Researcher: The target is a nucleotidyltransferase family protein from Micrococcales, possibly one domain of it: MTGISYDPERLREIGERYGVARLDVFGSASRGDGHSESDIDLLYEFKPGTRLGFAFFALEDELTELFGRPVDLVARDSVNEYIRPQVVLDARPLYAA

The starting antibody Fv, numbered sequentially along each chain, is: VH: EVQLVESGGGVVQPGRSLRLSCAASGFDFEGFFQHWVRQAPGKGLEWVAVIRARGRRQYYADSVKGRFTISRDNSKSTLYLQMNNLRAEDTAVYYCARLPANTDAPLISPEDNQEYWGQGTLVTVSS VL: QSVLTQPPSVSAAPGQKVTISCSGSSSNKFSEFLSWYQQLPGTAPKLLIYDSSFLYSGIPDRFSGSKSGTSATLGITGLQTGDEADYYCGTIDYSKRQRVFGGGTKLTVL

Co-folded model of the target and the binder:
Amino acid sequence: MTGISYDPERLREIGERYGVARLDVFGSASRGDGHSESDIDLLYEFKPGTRLGFAFFALEDELTELFGRPVDLVARDSVNEYIRPQVVLDARPLYAA
Amino acid sequence: EVQLVESGGGVVQPGRSLRLSCAASGFDFEGFFQHWVRQAPGKGLEWVAVIRARGRRQYYADSVKGRFTISRDNSKSTLYLQMNNLRAEDTAVYYCARLPANTDAPLISPEDNQEYWGQGTLVTVSS
Amino acid sequence: QSVLTQPPSVSAAPGQKVTISCSGSSSNKFSEFLSWYQQLPGTAPKLLIYDSSFLYSGIPDRFSGSKSGTSATLGITGLQTGDEADYYCGTIDYSKRQRVFGGGTKLTVL
Repeated sequence: MTGISYDPERLREIGERYGVARLDVFGSASRGDGHSESDIDLLYEFKPGTRLGFAFFALEDELTELFGRPVDLVARDSVNEYIRPQVVLDARPLYAA
Repeated sequence: EVQLVESGGGVVQPGRSLRLSCAASGFDFEGFFQHWVRQAPGKGLEWVAVIRARGRRQYYADSVKGRFTISRDNSKSTLYLQMNNLRAEDTAVYYCARLPANTDAPLISPEDNQEYWGQGTLVTVSS
Repeated sequence: QSVLTQPPSVSAAPGQKVTISCSGSSSNKFSEFLSWYQQLPGTAPKLLIYDSSFLYSGIPDRFSGSKSGTSATLGITGLQTGDEADYYCGTIDYSKRQRVFGGGTKLTVL
């Protein structure tokens, strides 16, 4: 992930705890052209059967602590259809189970 | 056999504080998120707060942020709600609840969706 | 005040069917943890349906739930006088990081 230091082992521990199948970084953080110290945008997929409820917010908080930046989690299937192809093209792998 | 029993309700003046307790039994209390939900007389349900399993994180309704603090003592299987700077609109029956889909782990089975409510404790904020 | 909209009241005769609606604003996560609750007078709420359509343990199958888009429906068939209660839907509002309830629907069995 461009210009952001983090502990990869801690990321794996978080991913396993919350049942995350995949995280991809997209938007300004994937390209290093953000306007400021803005949010890190992550596309997520959960392992089949994973359902978090309020634990979803805990996942966001733990990733924010890990990266030292606010994290915005976006489900792949909730991306606006007009920008979805661009988001997919910009996305770069961060974590895979 | 699961029981949630609230206590600590009463009549208090505006601006004062009150602490509610909820004694839990019959399940692994520390493994589940715990909620407070309130209901003003003649009104609907209003979610108030949740505390994560093992007590690490809390989330609050906008109406109570900065005034209420949810906490837990897992060794006593007890949930708390500290209510400060009470207002008339805080008058309600307060329920302790374990609501569905609220564990630190992904939900795997229908049993993880079990829900329990206490019978409630009345808080009246009146001049 | 509530982001979930329910009719304030519904009524039907014993033995008939009634439906109660719950409408939200977002379809992607609206029904993910949507639940239906029954509250009999003077008692705590009781879970009937979870995840929009699954019957909670011990609840008779005359209660049912369904969903379509940003709307969910509780169905009750074979109405009994003991079904006279307030009914609430509830879900997680991911934008507010809160759990939310509908305003409630009073069911009268005539």

Modeller: Every structure and change in binding described here is a prediction, not a measurement.

Researcher: What happens with heavy R52F/T103V/D104I and light Y94L?

Modeller: Heavy Arg52 starts against target Ala58, heavy Thr103 grazes Ala55, and heavy Asp104 has no steady partner. Light Tyr94 rests on target Phe56 and Phe57. The design ranks better and becomes the incumbent. In a shifted pose, heavy Phe52 adds target Phe54, heavy Val103 meets Tyr18 and Ala55, and light Leu94 keeps both rings. Covering more nonpolar surface probably helps, though no single replacement can be credited.

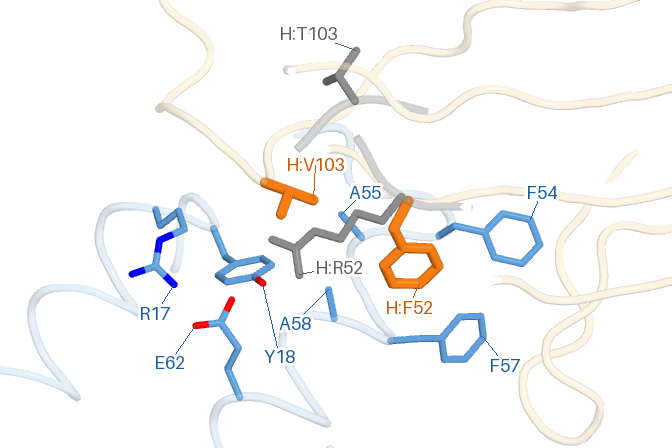
Heavy R52F/T103V near target Tyr18, Phe54, Ala55 and Ala58, with old side chains gray, new ones orange and target residues blue. The close-ups each come from a single predicted structure, whose polar contacts are dashed; the description keeps to bonds found in a majority of the models.

Researcher: How about heavy P106Y/L107I with light F33V/R97S?

Modeller: The heavy pair barely engages the target. Light Phe33 lies against target Gly53 and Phe56, while light Arg97 rests on Phe57 and forms a salt bridge with Glu60. The design ranks far worse, and no reliable pose emerges. Serine cannot supply arginine's reach or charge, which is one possible cause.

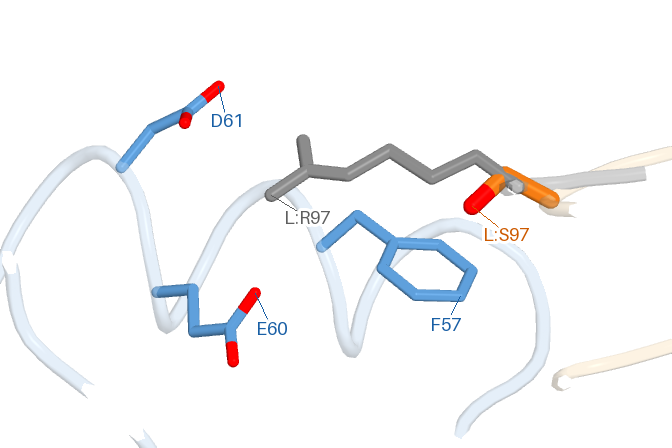
Light R97S beside target Phe57, Glu60 and Asp61.

Researcher: And heavy R57K with light Y50T/I92T/L94V?

Modeller: Heavy Arg57 pairs with target Asp61. Light Tyr50 touches target Arg51, light Ile92 spans Gly53, Phe54 and Phe57, and light Leu94 covers Phe56 and Phe57. Predicted binding is weaker. The pose moves, the lysine makes no salt bridge, and each smaller light side chain loses partners. Several heavy residues also leave target Phe54, suggesting looser packing overall.

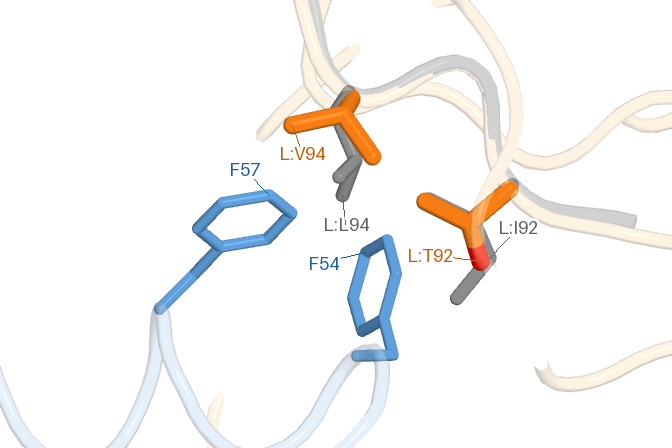
Light I92T/L94V with target Phe54 and Phe57, the old binder overlaid on the new pose.

Researcher: What about heavy R57N/Y59L and light D51K/I92T?

Modeller: Heavy Arg57 and light Ile92 start as before; heavy Tyr59 touches target Phe54, and light Asp51 skims Thr50 and Arg51. Computed binding is essentially unchanged, so the incumbent stays. Heavy Asn57 gives up the salt bridge and light Thr92 retains only target Phe57. However, heavy Leu59 keeps Phe54 and light Lys51 hydrogen-bonds to the target's Thr50 backbone, perhaps offsetting the losses.

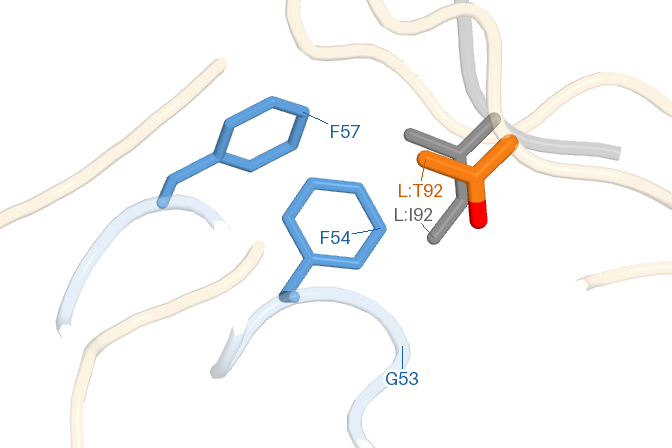
Light I92T beside target Gly53, Phe54 and Phe57.

Researcher: Take heavy N102R/V103P with light D51S/R99P.

Modeller: In CDR-H3, Asn102 touches target Leu52, and Val103 touches Tyr18 and Ala55. Light Asp51 is marginal, and light Arg99 leans on target Phe54. The modelled interface deteriorates. Heavy Arg102 finds no steady partner and heavy Pro103 loses target Ala55. The two prolines may also constrain their loops unfavorably.

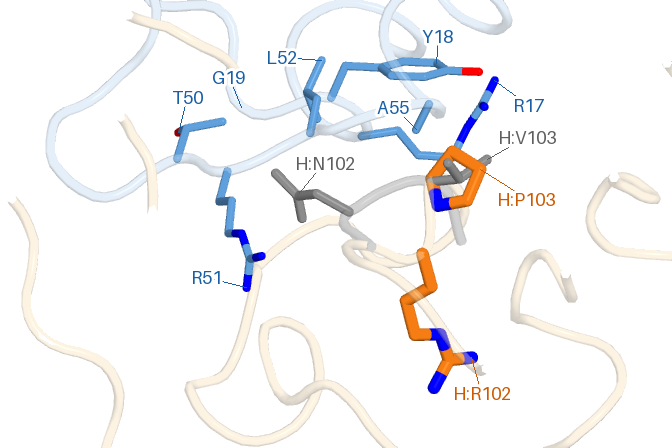
Heavy N102R/V103P near target Tyr18, Leu52 and Ala55.

Researcher: What do heavy F33W and light F33L do?

Modeller: Heavy Phe33 sits on target Phe54 and Ala55, light Phe33 on Gly53 and Phe56. Computed binding goes down. The tryptophan keeps its partners, but the leucine moves to target Arg51 and Leu52, and heavy Glu115 loses its salt bridge to Arg51. Either change in shape could be displacing the binder.

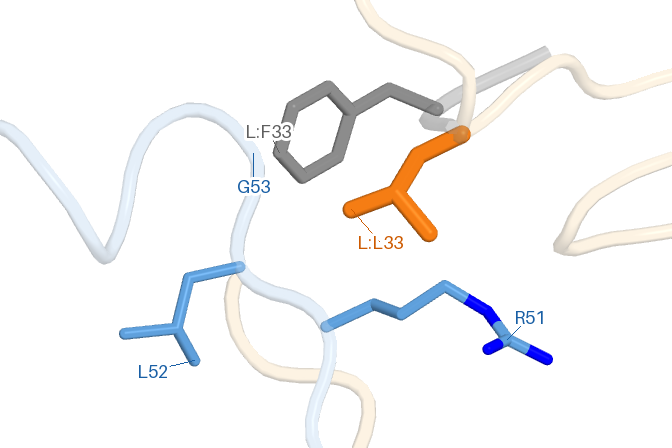
Light F33L with target Arg51, Leu52 and Gly53, the old binder overlaid on the new pose.

Researcher: And heavy N113D with light F33Q/I92T/L94G?

Modeller: Heavy Asn113 brushes target Gly49 and Arg51, while the three light residues cover Gly53, Phe54, Phe56 and Phe57. This combination is predicted to impair binding. Heavy Asp113 gains a salt bridge to target Arg51, but heavy Glu115 loses its own as the pose shifts. Light Gln33 and Gly94 hardly reach the target, so packing is probably sacrificed without a net gain in charge pairing.

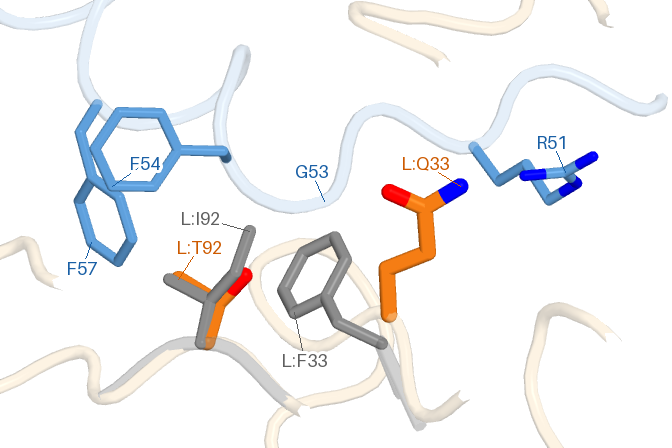
Light I92T/F33Q with target Arg51, Gly53, Phe54 and Phe57, the old binder overlaid on the new pose.

Researcher: How does light E32N/I92L fare?

Modeller: Light Glu32 hydrogen-bonds to target Tyr44, and light Ile92 spans Gly53, Phe54 and Phe57. Predicted binding is stronger, making this the incumbent. Leucine retains all three partners, while asparagine hydrogen-bonds to target Asp77 and Ser78. A neutral amide plausibly suits that acidic neighborhood better than glutamate, although leucine's shape may contribute too.

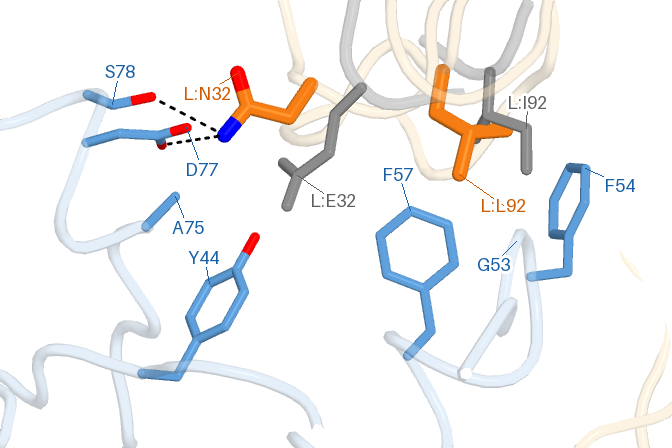
Light I92L/E32N near target Tyr44, Phe54, Phe57, Asp77 and Ser78.

Researcher: What about heavy R57F/A105D and light F30Y/R99L?

Modeller: Heavy Arg57 pairs with target Asp61, and heavy Ala105 skims Lys47 through Gly49. Light Phe30 has no steady contact; light Arg99 touches target Phe54. Computed binding drops sharply. The pose shifts, with heavy Phe57 among target Asp61, Glu62 and Glu65, and heavy Glu115 parted from Arg51. An aromatic ring seems a poor match for three carboxylates.

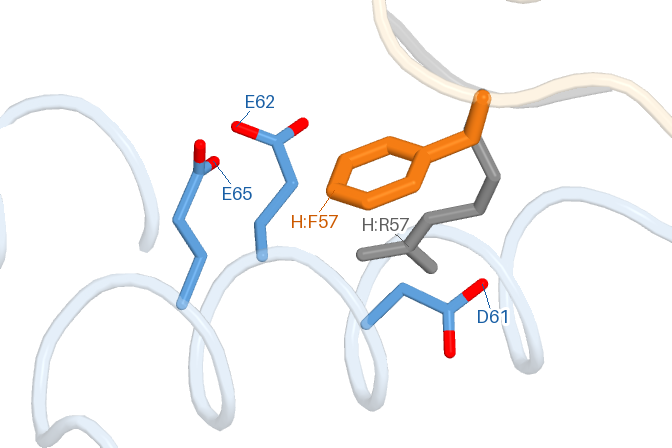
Heavy R57F with target Asp61, Glu62 and Glu65, the old binder overlaid on the new pose.

Researcher: And heavy F33Y/Y59H/E115D with light Q98H?

Modeller: Heavy Phe33 and Tyr59 both contact target Phe54, which light Gln98 only grazes, and heavy Glu115 pairs with Arg51. The design ranks much worse, with no trustworthy placement. Added polarity around target Phe54 or a shorter reach to Arg51 could be responsible, but there are no contacts to check.

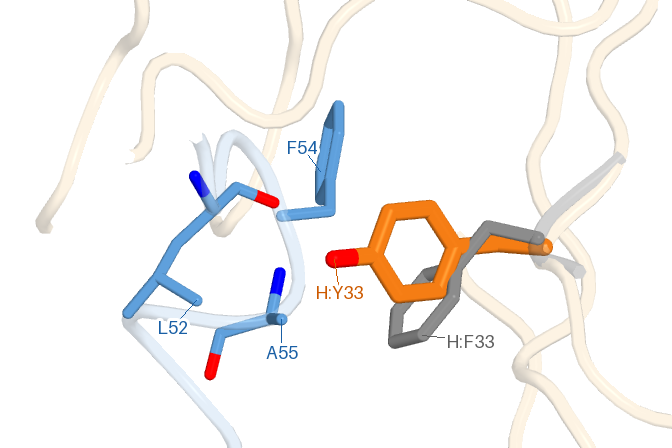
Heavy F33Y overlaid on the earlier pose, near target Leu52, Phe54 and Ala55.

Researcher: Consider heavy A105G/P106K/L107E with light F30L.

Modeller: Heavy Ala105 skims target Lys47 through Gly49, and the other three have no steady contact. The modelled interface improves, and these replacements pass into the incumbent. The contacts do not explain why: heavy Gly105 merely brushes target Arg17, the others remain unengaged, and heavy Phe52 loses Ala58. Greater CDR-H3 flexibility is one possibility.

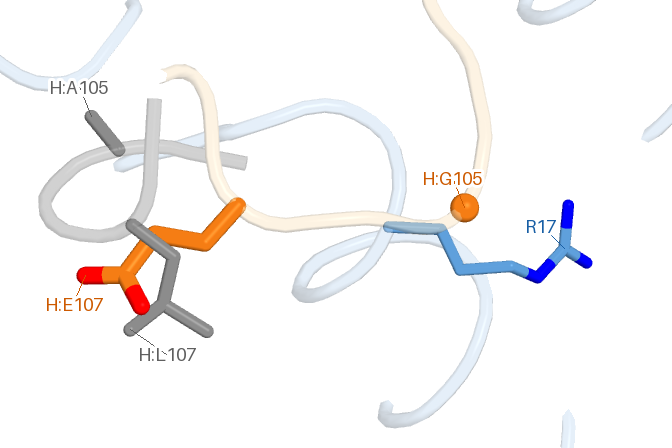
Heavy A105G/L107E with target Arg17, the old binder overlaid on the new pose.

Researcher: What follows from heavy A101G and light F33Y/L92F/L94F?

Modeller: Heavy Ala101 grazes target Arg51. Light Phe33 now rests on target Phe46 and Phe56, with the two leucines across Gly53, Phe54, Phe56 and Phe57. Predicted binding is far weaker. Light Tyr33 moves to target Arg51 through Gly53, light Phe94 misses Phe56, and light Asn32 loses Asp77. The bulkier side chains may push the light chain out of position.

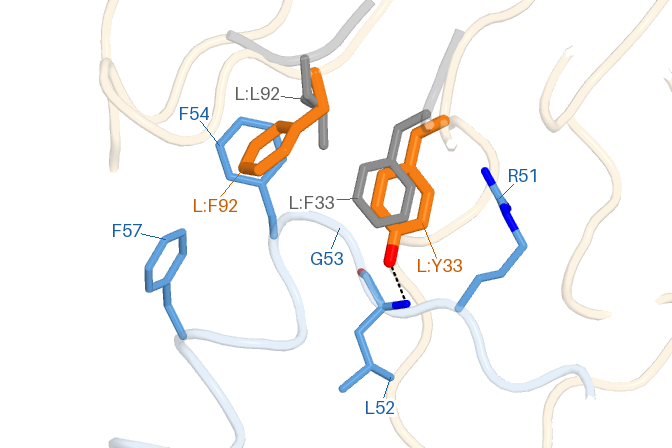
Light F33Y/L92F with target Arg51 through Phe54 and Phe57, the old binder overlaid on the new pose.

Researcher: How about heavy N113F with light N32D/Y50N/L94F?

Modeller: Heavy Asn113 brushes target Arg51, and light Tyr50 leans on it. Light Asn32 bonds to target Asp77, and light Leu94 covers Phe56 and Phe57. The modelled interface deteriorates badly. Light Phe94 keeps both rings in the shifted pose, but the other three make no steady contact. Repulsion between light Asp32 and target Asp77 would fit the earlier result with asparagine.

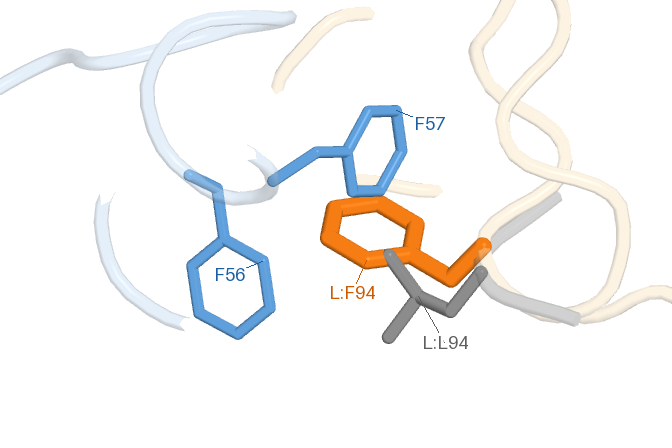
Light L94F beside target Phe56 and Phe57.

Researcher: And heavy A101K/N113W with light L92W/R99Y?

Modeller: Both heavy residues graze target Arg51, while light Leu92 and Arg99 flank Phe54. The design ranks far worse, and its pose is too uncertain to interpret. Crowding around target Phe54, or a lysine near the positive Arg51, might be the cause.

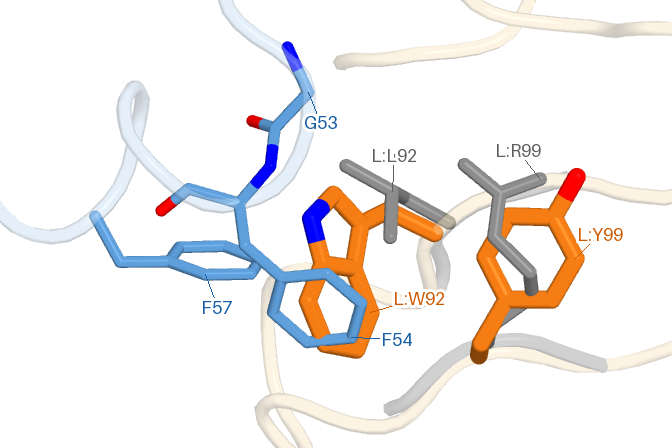
Light L92W/R99Y overlaid on the earlier pose, near target Gly53, Phe54 and Phe57.

Researcher: What happens with heavy F33Y/R57W?

Modeller: Heavy Phe33 contacts target Phe54 and Ala55; heavy Arg57 touches Ala58 and pairs with Asp61. The replacements are predicted to impair binding. Tyrosine keeps its partners, whereas tryptophan scarcely reaches target Asp61. The lost salt bridge may matter, but the earlier design with heavy Asn57 tolerated that, so bulk or the new hydroxyl could also count.

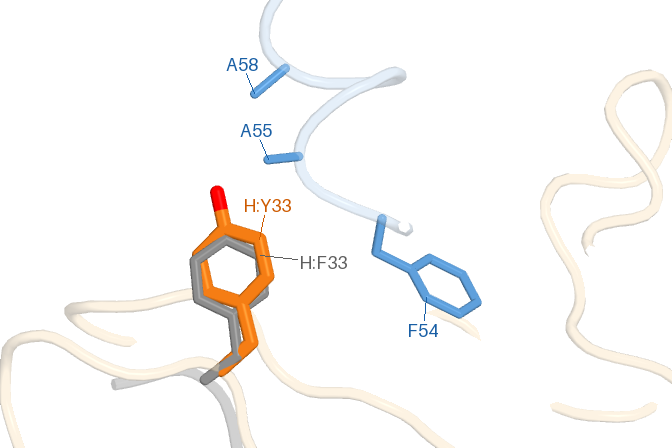
Heavy F33Y beside target Phe54, Ala55 and Ala58.

Researcher: Take heavy V50Y/F52N/A101N/N113V.

Modeller: Heavy Val50 and Phe52 press on target Phe54, and the other two skim Arg51. Computed binding falls steeply. Heavy Tyr50 ends up on target Phe57, heavy Asn52 bonds to Asp61, and heavy Phe33 and Trp47 leave Phe54. Reshaping the pocket around that ring probably costs more than a hydrogen bond repays.

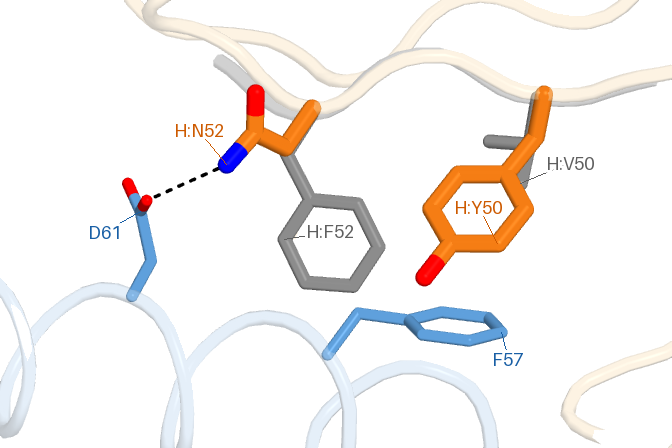
Heavy F52N/V50Y with target Phe57 and Asp61, the old binder overlaid on the new pose.

Researcher: What does heavy N113E do alone?

Modeller: The asparagine only grazes target Arg51. The design ranks about level with the incumbent, which stays. Glutamate also just grazes the arginine, so a nearby opposite charge apparently adds little without a salt bridge.

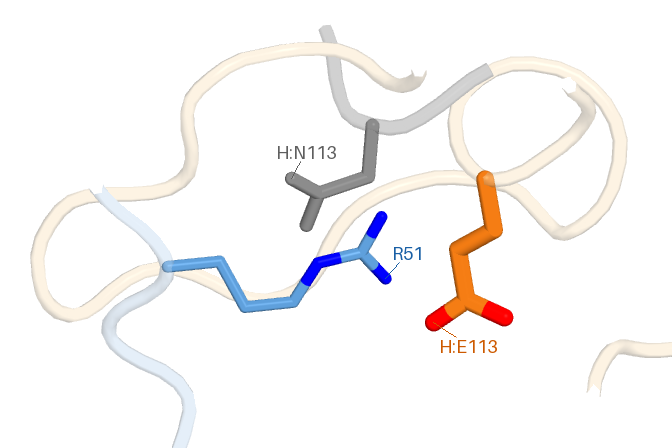
Heavy N113E beside target Arg51.

Researcher: And light F33D alone?

Modeller: The phenylalanine in CDR-L1 rests on target Phe46 and Phe56. Computed binding goes up, giving a new incumbent. Light Asp33 forms a salt bridge with target Arg51, while light Lys29 gains one with Asp72 and a hydrogen bond to the Leu73 backbone. This replacement alone earns the credit. Charge pairing likely outweighs the lost packing, something the neutral valine, leucine, glutamine and tyrosine could not offer here.

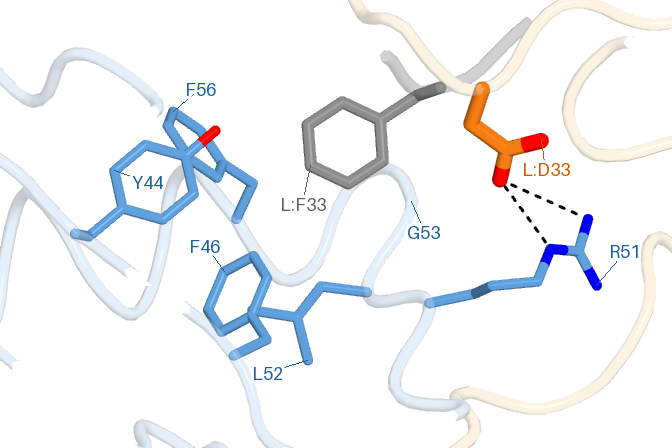
Light F33D near target Phe46, Arg51 and Phe56.

Researcher: Which design is best overall?

Modeller: That one, which ranks far better than the start and has a confidently predicted interface. It carries heavy R52F/T103V/D104I/A105G/P106K/L107E and light F30L/E32N/F33D/I92L/Y94L.

Its sequence is: VH: EVQLVESGGGVVQPGRSLRLSCAASGFDFEGFFQHWVRQAPGKGLEWVAVIFARGRRQYYADSVKGRFTISRDNSKSTLYLQMNNLRAEDTAVYYCARLPANVIGKEISPEDNQEYWGQGTLVTVSS VL: QSVLTQPPSVSAAPGQKVTISCSGSSSNKLSNDLSWYQQLPGTAPKLLIYDSSFLYSGIPDRFSGSKSGTSATLGITGLQTGDEADYYCGTLDLSKRQRVFGGGTKLTVL

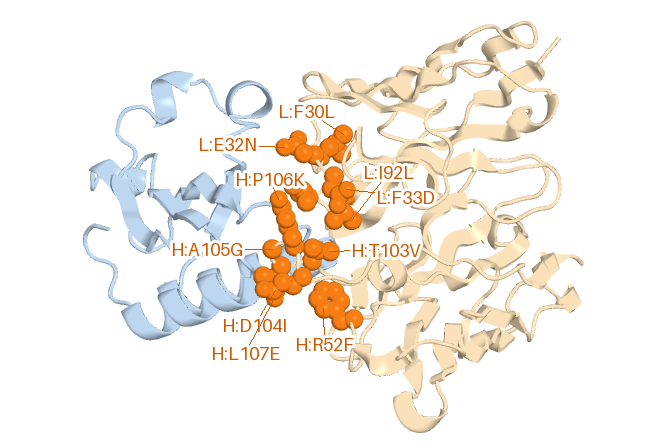
The final complex, with the target pale blue, the binder pale orange and side chains that differ from the start as orange spheres.

Researcher: What does this target want from a binder?

Modeller: The predictions favor a close, largely nonpolar pocket around target Phe54, built from heavy Phe33, His35, Trp47, Val50, Phe52 and Tyr59 with light Leu92 and Arg99. Light Leu94 covers target Phe56 and Phe57, and heavy Ile104 meets Tyr18.

Around that core, they favor complementary charges: light Asp33 for target Arg51, light Lys29 for Asp72, light Arg97 for Glu60 and Asp61, and heavy Arg57 for Asp61, though that last pairing can be traded. Neutral light Asn32 suits target Asp77 and Ser78.

They disfavor aromatics at heavy 57 or light 92, a larger ring at heavy 33, shrinking or enlarging light Leu94, and an acid at light 32. Most of those warnings come from combined replacements, so they are less certain than the predicted benefit of light Asp33.